# Substitutions in a nanobody against a MaoC-like protein

The target is a MaoC-like domain-containing protein from Pseudomonadales.

Target sequence: MSLVPITDPNLRESLLGSCYTACKLMDDESVRGFAEISGDTNPIHLDDDYASESRYKKRIAHGLLSASLFSGIFGTQFPGAGCVYAEQSLVFKRPVYIGDEVVATAELVSIDDSGQSLEFDTRCEVKGRRVLEGRAKVFIPKQR

Starting nanobody, numbered sequentially rather than by an antibody scheme: EVQLVESGGGLVQAGGSLRLSCVASGITLGNSANAWYRQPPGNERDWVATIAGTTAKYADSVKGRFTVSRDNAKNTLYLQMNSLEPEDTATYYCWDYSGDIWGQGTLVTVSS

Predicted starting complex, target first:
């Protein structure tokens, strides 16, 4: 499986602003599963009694669980298999509660002249409101 | 085997319309990036349109006349060409980024 650098200037320009999306319902099973694989068993995510006395008043999903959707976009949609997910910044804006549906969007904002370095504006929303945002850098390795 | 197969070309009078299809097999088009290119007789291959994710963009020479679309259930890329001009005469190729693969082309001839 081999992606190629995006060297055609017209193609590069035509890809700018393209948006790729993924959705996930943040149900109890998903949050408990993420706690297990990540090791983040903070009771704010897992314990109703603890969460009810917190500033959030209810259990919240891990911020990184929402951000993990960007990895699925890059690996399975665009650029797809073979890309290298190199950098990700994150600013968490609002909590995600159990039962919320998260919509992740990656928007292509730049491609360098070599066609190998791609930069995305990445964001997650619940009911149209921003819950996290950031930037990603993704590389397309040159084939040998 | 991975293939892209274009169809829908033919002879049409200026001002007419054609719809090109590109059916993919062995690869899923999905929401990735796909494009149409064209090669006029005796000339180099030119970019025509890109559909990537939810966004479509067009070369200035076809903007407003051509529309690119994708039907993921049929694994098919389309190019709707309206208000055709003799300068649109070319072999039209579809392209898939994820496989870096081209179709064999379909000839469009626009007569005056």
């Amino acid at each position: 499986m081999s992606l190629v650098p995006i060297t055609d200037p017209n193609l590069r320009e035509s890809l700018l602003g393209s948006c790729y999306t993924a959705c996930k319902l943040m149900d109890d099973e998903s949050v408990r599963g993420f706690a297990e694989i990540s090791g983040d068993t903070n009771p704010i995510h897992l314990d109703d009694d603890y969460a009810s006395e917190s500033r959030y008043k209810k259990r919240i999903a891990h911020g990184l669980l929402s951000a993990s959707l960007f990895s699925g976009i890059f690996g399975t949609q665009f650029p797809g298999a073979g890309c290298v997910y190199a950098e990700q910044s994150l600013v968490f804006k609002r909590p995600v509660y159990i039962g919320d549906e998260v919509v992740a969007t990656a928007e292509l904002v730049s491609i360098d002249d070599s066609g190998q370095s791609l930069e995305f504006d990445t964001r997650c929303e619940v009911k149209g409101r921003r819950v996290l945002e950031g930037r990603a850098k993704v590389f397309i390795p040159k084939q040998r | 085997e991975v293939q892209l197969v274009e169809s829908g070309g033919g002879l049409v009078q200026a001002g007419g319309s054609l719809r090109l299809s590109c059916v993919a097999s062995g690869i899923t088009l999905g929401n990735s990036a796909n494009a149409w290119y064209r090669q006029p007789p005796g000339n180099e291959r030119d970019w025509v349109a890109t559909i990537a994710g939810t966004t479509a963009k067009y070369a200035d020479s076809v903007k407003g006349r051509f529309t690119v679309s994708r039907d993921n259930a049929k694994n098919t890329l389309y190019l709707q060409m309206n208000s055709l001009e003799p300068e649109d005469t070319a072999t039209y190729y579809c392209w898939d980024y994820s496989g870096d693969i081209w179709g064999q082309g379909t000839l469009v001839t626009v007569s005056s």

All structures and effects on binding described here are computed predictions, not laboratory measurements.

## T50S

Binder Thr50, in CDR2, hydrogen-bonds to target Ser14 and rests against it. Following T50S, the binder is predicted to bind much less tightly. No reliable pose emerges. Serine keeps the hydroxyl, so threonine's methyl group probably supplies packing or orients the hydrogen bond. The starting design remains the running best.

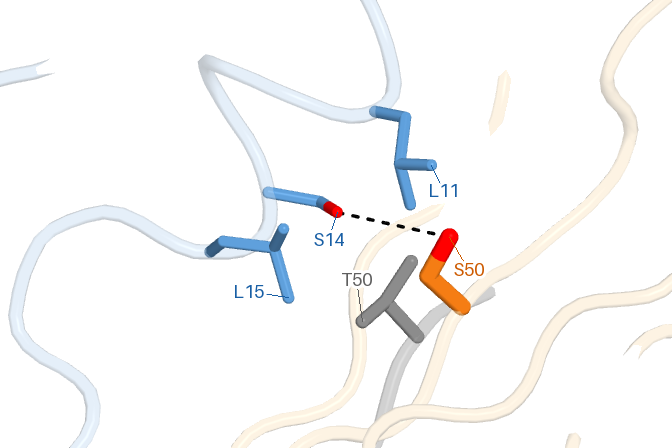
T50S beside target Leu11, Ser14 and Leu15, with the old side chain gray, the new one orange and target residues blue. The close-ups each come from a single predicted structure, whose polar contacts are dashed; the description keeps to bonds found in a majority of the models.

## N31S

Binder Asn31, in CDR1, grazes target Tyr20 and Gln77. As far as predicted binding goes, N31S is about neutral. Serine settles against Gln77, apparently trading one small polar contact for another, and the substitution is not kept.

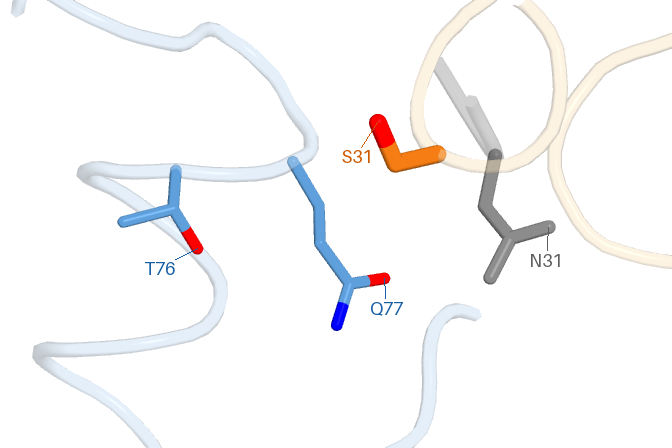
N31S beside target Thr76 and Gln77.

## G53A/T54I/K57L

In CDR2, Gly53 brushes target Cys19 and Tyr20, and Thr54 pairs backbone to backbone with Cys19. Binder Lys57 lies against target Ser14 and hydrogen-bonds to the backbone of Glu13 and Leu16. With these substitutions, modelled affinity falls sharply. The mutant cannot be placed with confidence and is dropped. Losing lysine's polar tip may contribute, but the three effects are not separated.

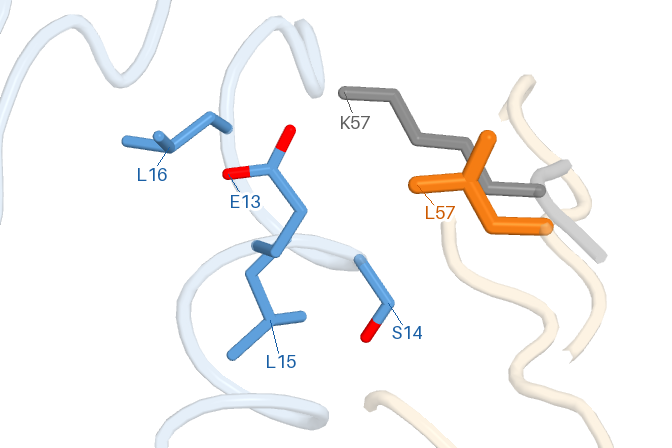
K57L beside target Glu13, Ser14, Leu15 and Leu16.

## N31S/G53L/Y97F

Binder Asn31 and Gly53 make only glancing contacts. Tyr97, in CDR3, sits among target Leu3, Ile6, Phe78 and Pro79 and hydrogen-bonds to the Val4 backbone. Computed against the running best, the outcome is negative for binding. The pose is too uncertain for contacts to explain why, and none of the substitutions is kept.

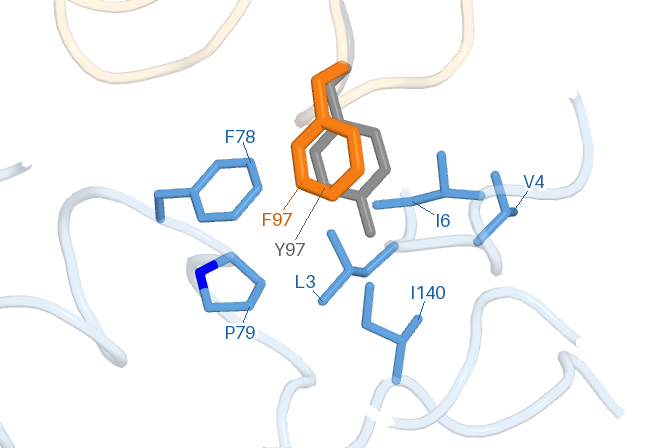
Y97F among target Leu3, Val4, Ile6, Phe78, Pro79 and Ile140.

## Y97F/G99S

Binder Tyr97 occupies that hydrophobic patch, while nearby Gly99 skims target Met1. For Y97F/G99S, the model expects binding to rise. Phe97 gives up the Val4 hydrogen bond but keeps the packing and adds target Ile140, and Ser99 rests on Met1. The patch may prefer a ring without a hydroxyl, though either substitution could contribute. This mutant becomes the running best.

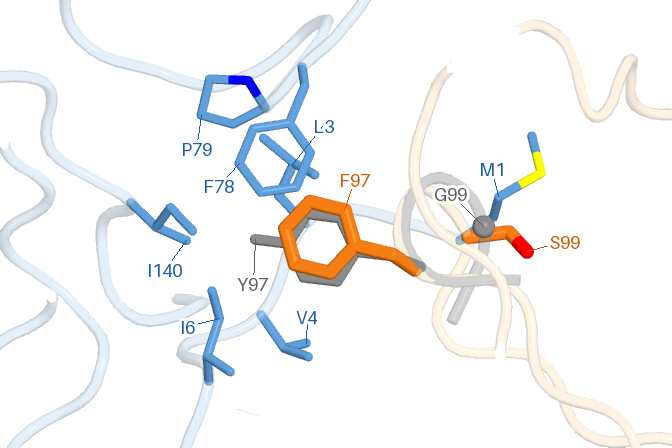
Y97F/G99S with target Met1, Leu3, Val4, Ile6, Phe78, Pro79 and Ile140.

## S98I

Binder Ser98, in CDR3, lightly touches target Ser2 and Leu3. Following S98I, the binder is expected to bind far less tightly. Isoleucine only grazes target Leu3, Gln77 and Pro79, so its branched bulk may disturb the loop without earning useful packing. Ser98 stays.

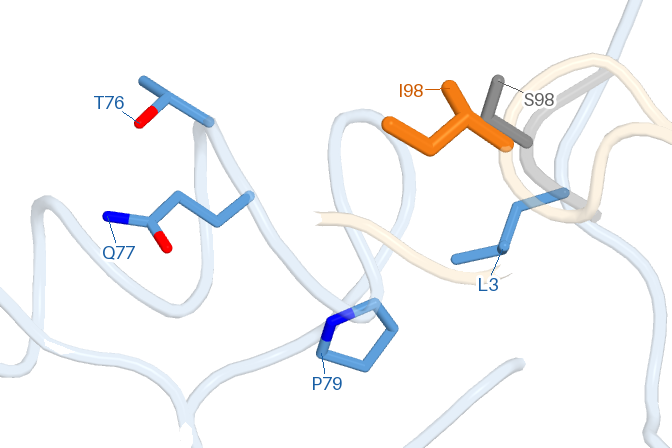
S98I near target Leu3, Thr76, Gln77 and Pro79.

## G53P

Binder Gly53 scarcely reaches target Cys19 and Tyr20. As far as predicted binding goes, G53P is strongly beneficial. Proline lies against Tyr20. Binder Thr54 now packs against Cys19 and exchanges its backbone pairing for a different hydrogen bond to that residue's backbone, while binder Thr50 gains target Leu15. Proline's ring plausibly both adds nonpolar surface and holds CDR2 in a suitable shape. It joins the running best.

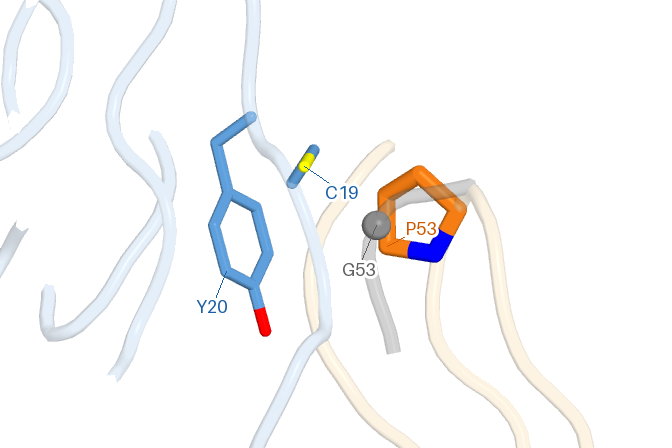
G53P beside target Cys19 and Tyr20.

## F97Y/S98R

Binder Phe97 contacts target Leu3, Ile6, Phe78, Pro79 and Ile140, and Ser98 skims target Ser2, Leu3 and Pro79. With F97Y/S98R, predicted affinity falls steeply. Tyrosine loses Ile140, while arginine hydrogen-bonds to the backbone of target Thr76 and Gln77 and meets Gly80. These bonds may not repay the cost of ordering and desolvating a long charged chain, though tyrosine could share the blame. Both are discarded.

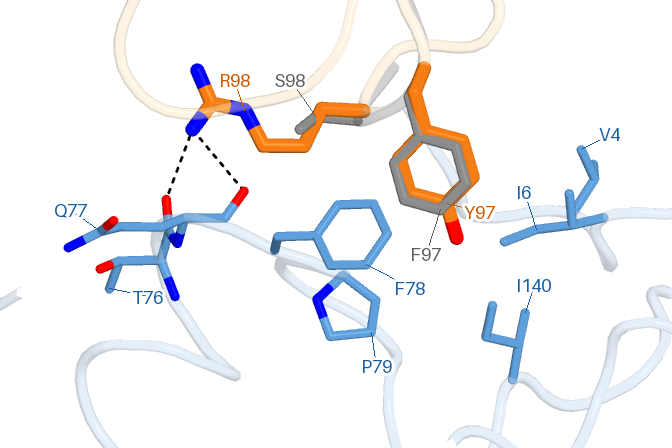
F97Y/S98R with target Val4, Ile6, Thr76, Gln77, Phe78, Pro79 and Ile140.

## S32V/T50S/P53G

Binder Ser32, in CDR1, hydrogen-bonds to the backbone of target Gln77. In CDR2, Thr50 engages target Ser14 and Leu15, and Pro53 meets target Tyr20. Compared with the running best, the computed outcome is strongly negative for binding. No dependable pose results, and the mutant is dropped. The loss fits the earlier single substitutions, which favor threonine at 50 and proline at 53.

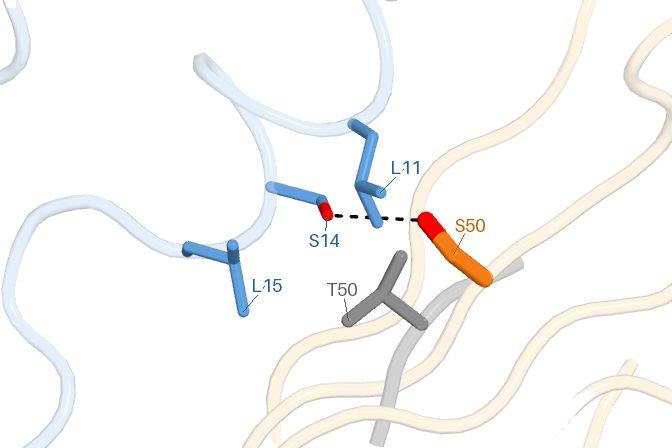
T50S near target Leu11, Ser14 and Leu15.

## S32V/S98R

Binder Ser32 bonds to the target's Gln77 backbone, while Ser98 makes only faint contacts. For S32V/S98R, the model expects binding to fall. Valine, lacking a hydroxyl, loses the bond and merely brushes Gln77. Arginine again bonds to the backbone of target Thr76 and Gln77, and binder Thr50 slips off target Leu15. The new bonds apparently do not offset the costs, and the running best stands.

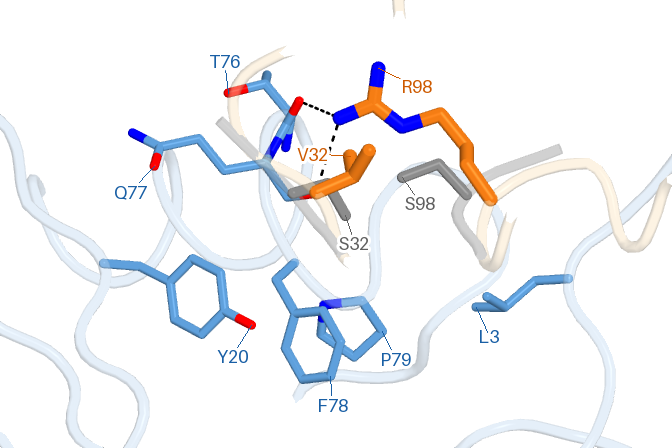
S32V/S98R with target Leu3, Tyr20, Thr76, Gln77, Phe78 and Pro79.

## T54F/S98D/D100T

Binder Thr54 packs against target Cys19 and bonds to its backbone. In CDR3, Ser98 is loosely engaged and Asp100 leans on target Val4. Following these substitutions, the binder is predicted to bind less tightly. Phe54 touches target Cys19 and Thr21 without the hydrogen bond, Asp98 finds only glancing contacts, and Thr100 meets target Ser2 and Val4. The missing bond or an unpartnered charge at 98 could be responsible. None is kept.

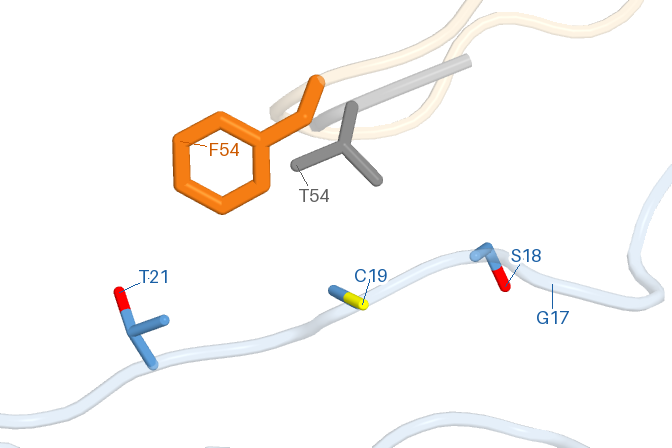
T54F beside target Gly17, Ser18, Cys19 and Thr21.

## F97Y

Binder Phe97 fills the target's hydrophobic patch, reaching Ile140. As far as modelled binding goes, F97Y is detrimental. Tyrosine recovers the bond to the target's Val4 backbone but loses Ile140. With this substitution isolated, the likely reading is that nonpolar packing is worth more here than the hydroxyl. The running best is unchanged.

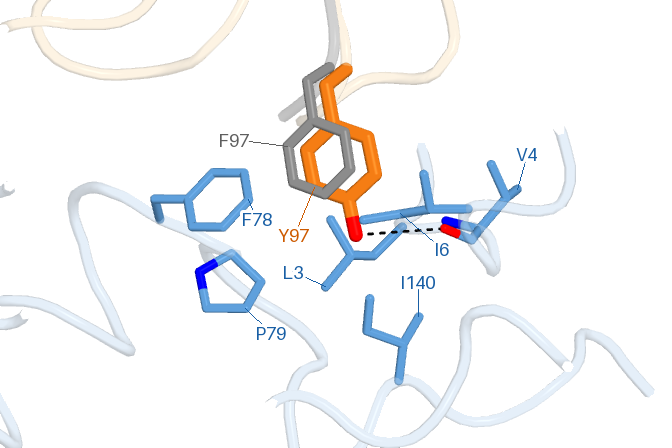
F97Y among target Leu3, Val4, Ile6, Phe78, Pro79 and Ile140.

## P53W/T54M

Binder Pro53 rests on target Tyr20, and Thr54 holds target Cys19 through packing and a hydrogen bond. With P53W/T54M, computed affinity drops greatly. Tryptophan covers Cys19 and Tyr20, but methionine finds no lasting contact and binder Thr50 loses target Leu15. The larger pair probably distorts CDR2, and is not carried forward.

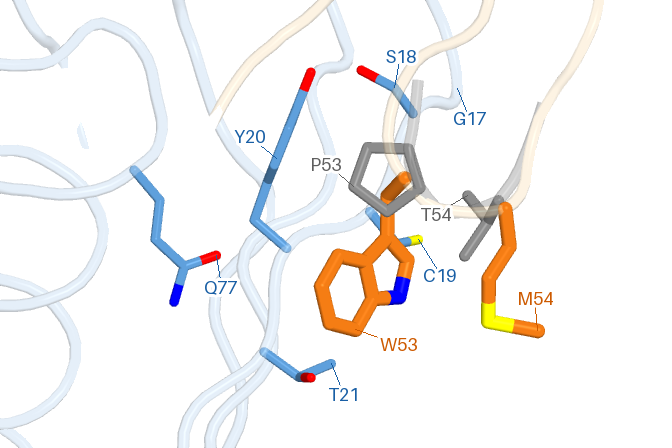
P53W/T54M with target Gly17 through Thr21 and Gln77.

## K57L

Binder Lys57 lies against target Ser14 and hydrogen-bonds to the Leu16 backbone. Computed against the running best, K57L is strongly negative for binding. The model cannot settle on a pose. Leucine's side chain cannot donate a hydrogen bond, so it may leave this stretch of target backbone without a polar partner. Lys57 stays.

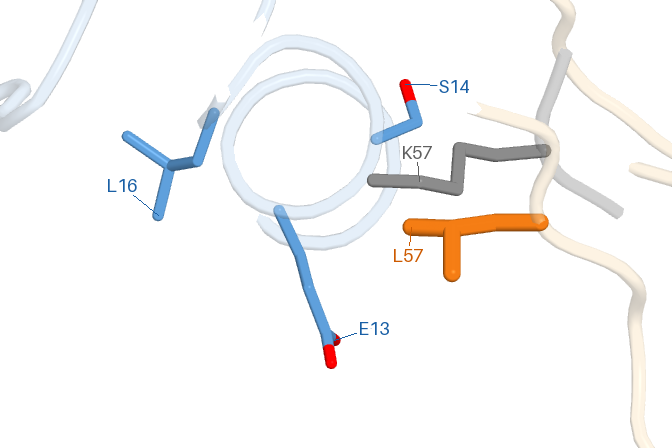
K57L beside target Glu13, Ser14 and Leu16.

## T55Q/F97V/D100V

Binder Thr55, in CDR2, touches target Ser18. In CDR3, Phe97 occupies the hydrophobic patch and Asp100 rests on target Val4. For this mutant, the model expects binding to rise.

Gln55 keeps the packing and hydrogen-bonds to the backbone of target Ser14, Leu16 and Ser18. Val97 retains target Ile6 and Pro79 and pairs backbone to backbone with Val4, while Val100 only skims target Ser2 and Val4. Elsewhere on the binder, Trp47 gains target Leu11, Lys57 loses its Leu16 bond, and Ser99 leaves Met1. Glutamine may take over lysine's polar role while the smaller residue at 97 lets the backbones approach, but no substitution can be credited alone. All three are kept.

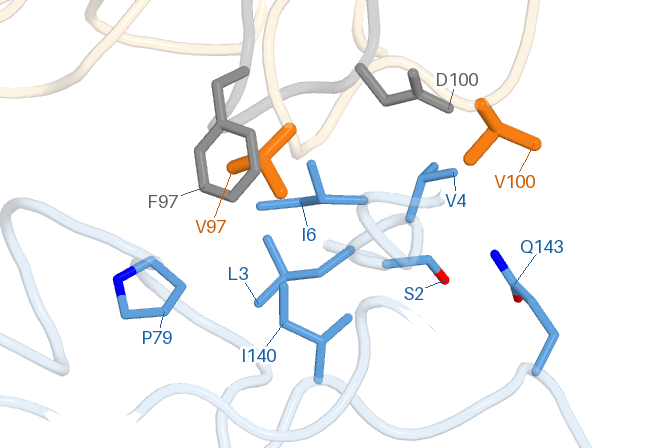
F97V/D100V with target Ser2, Leu3, Val4, Ile6, Pro79, Ile140 and Gln143.

## What this target wants from a binder

The best design overall carries G53P/T55Q/Y97V/G99S/D100V. Its interface is confidently modelled, and its predicted binding is far better than the starting nanobody's.

Final sequence: EVQLVESGGGLVQAGGSLRLSCVASGITLGNSANAWYRQPPGNERDWVATIAPTQAKYADSVKGRFTVSRDNAKNTLYLQMNSLEPEDTATYYCWDVSSVIWGQGTLVTVSS

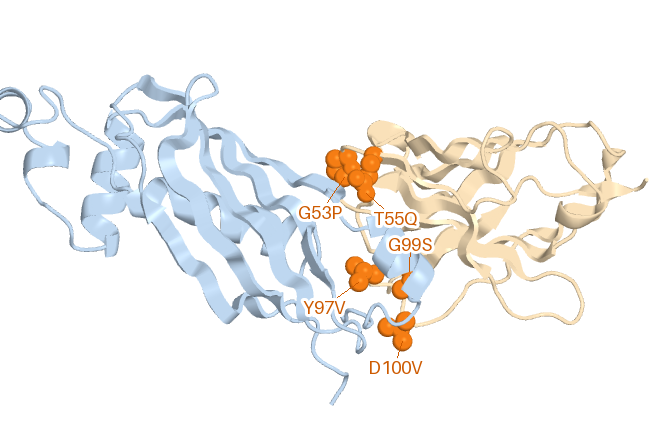
The final complex, with the target pale blue, the binder pale orange and side chains that differ from the start as orange spheres.

In CDR2, the predictions favor threonine at 50 against target Ser14 and Leu15, and a rigid proline at 53 against target Tyr20. They also favor polar partners for the target backbone between Ser14 and Cys19: Lys57 and, on evidence from combined substitutions only, Thr54 and Gln55.

In CDR3, they favor a nonpolar residue at 97 facing target Ile6 and Pro79. Phenylalanine outperforms tyrosine, and valine serves in the best combination. Small serine is preferred at 98. Binder Ser32, Ala33, Tyr37, Trp47 and Trp95 also carry the modelled interface, though none is varied alone.

The predictions argue against serine at 50, glycine at 53, leucine at 57 and isoleucine at 98. Less certainly, they disfavor valine at 32, bulky residues at 53 and 54, and charge at 98, even when it brings extra hydrogen bonds.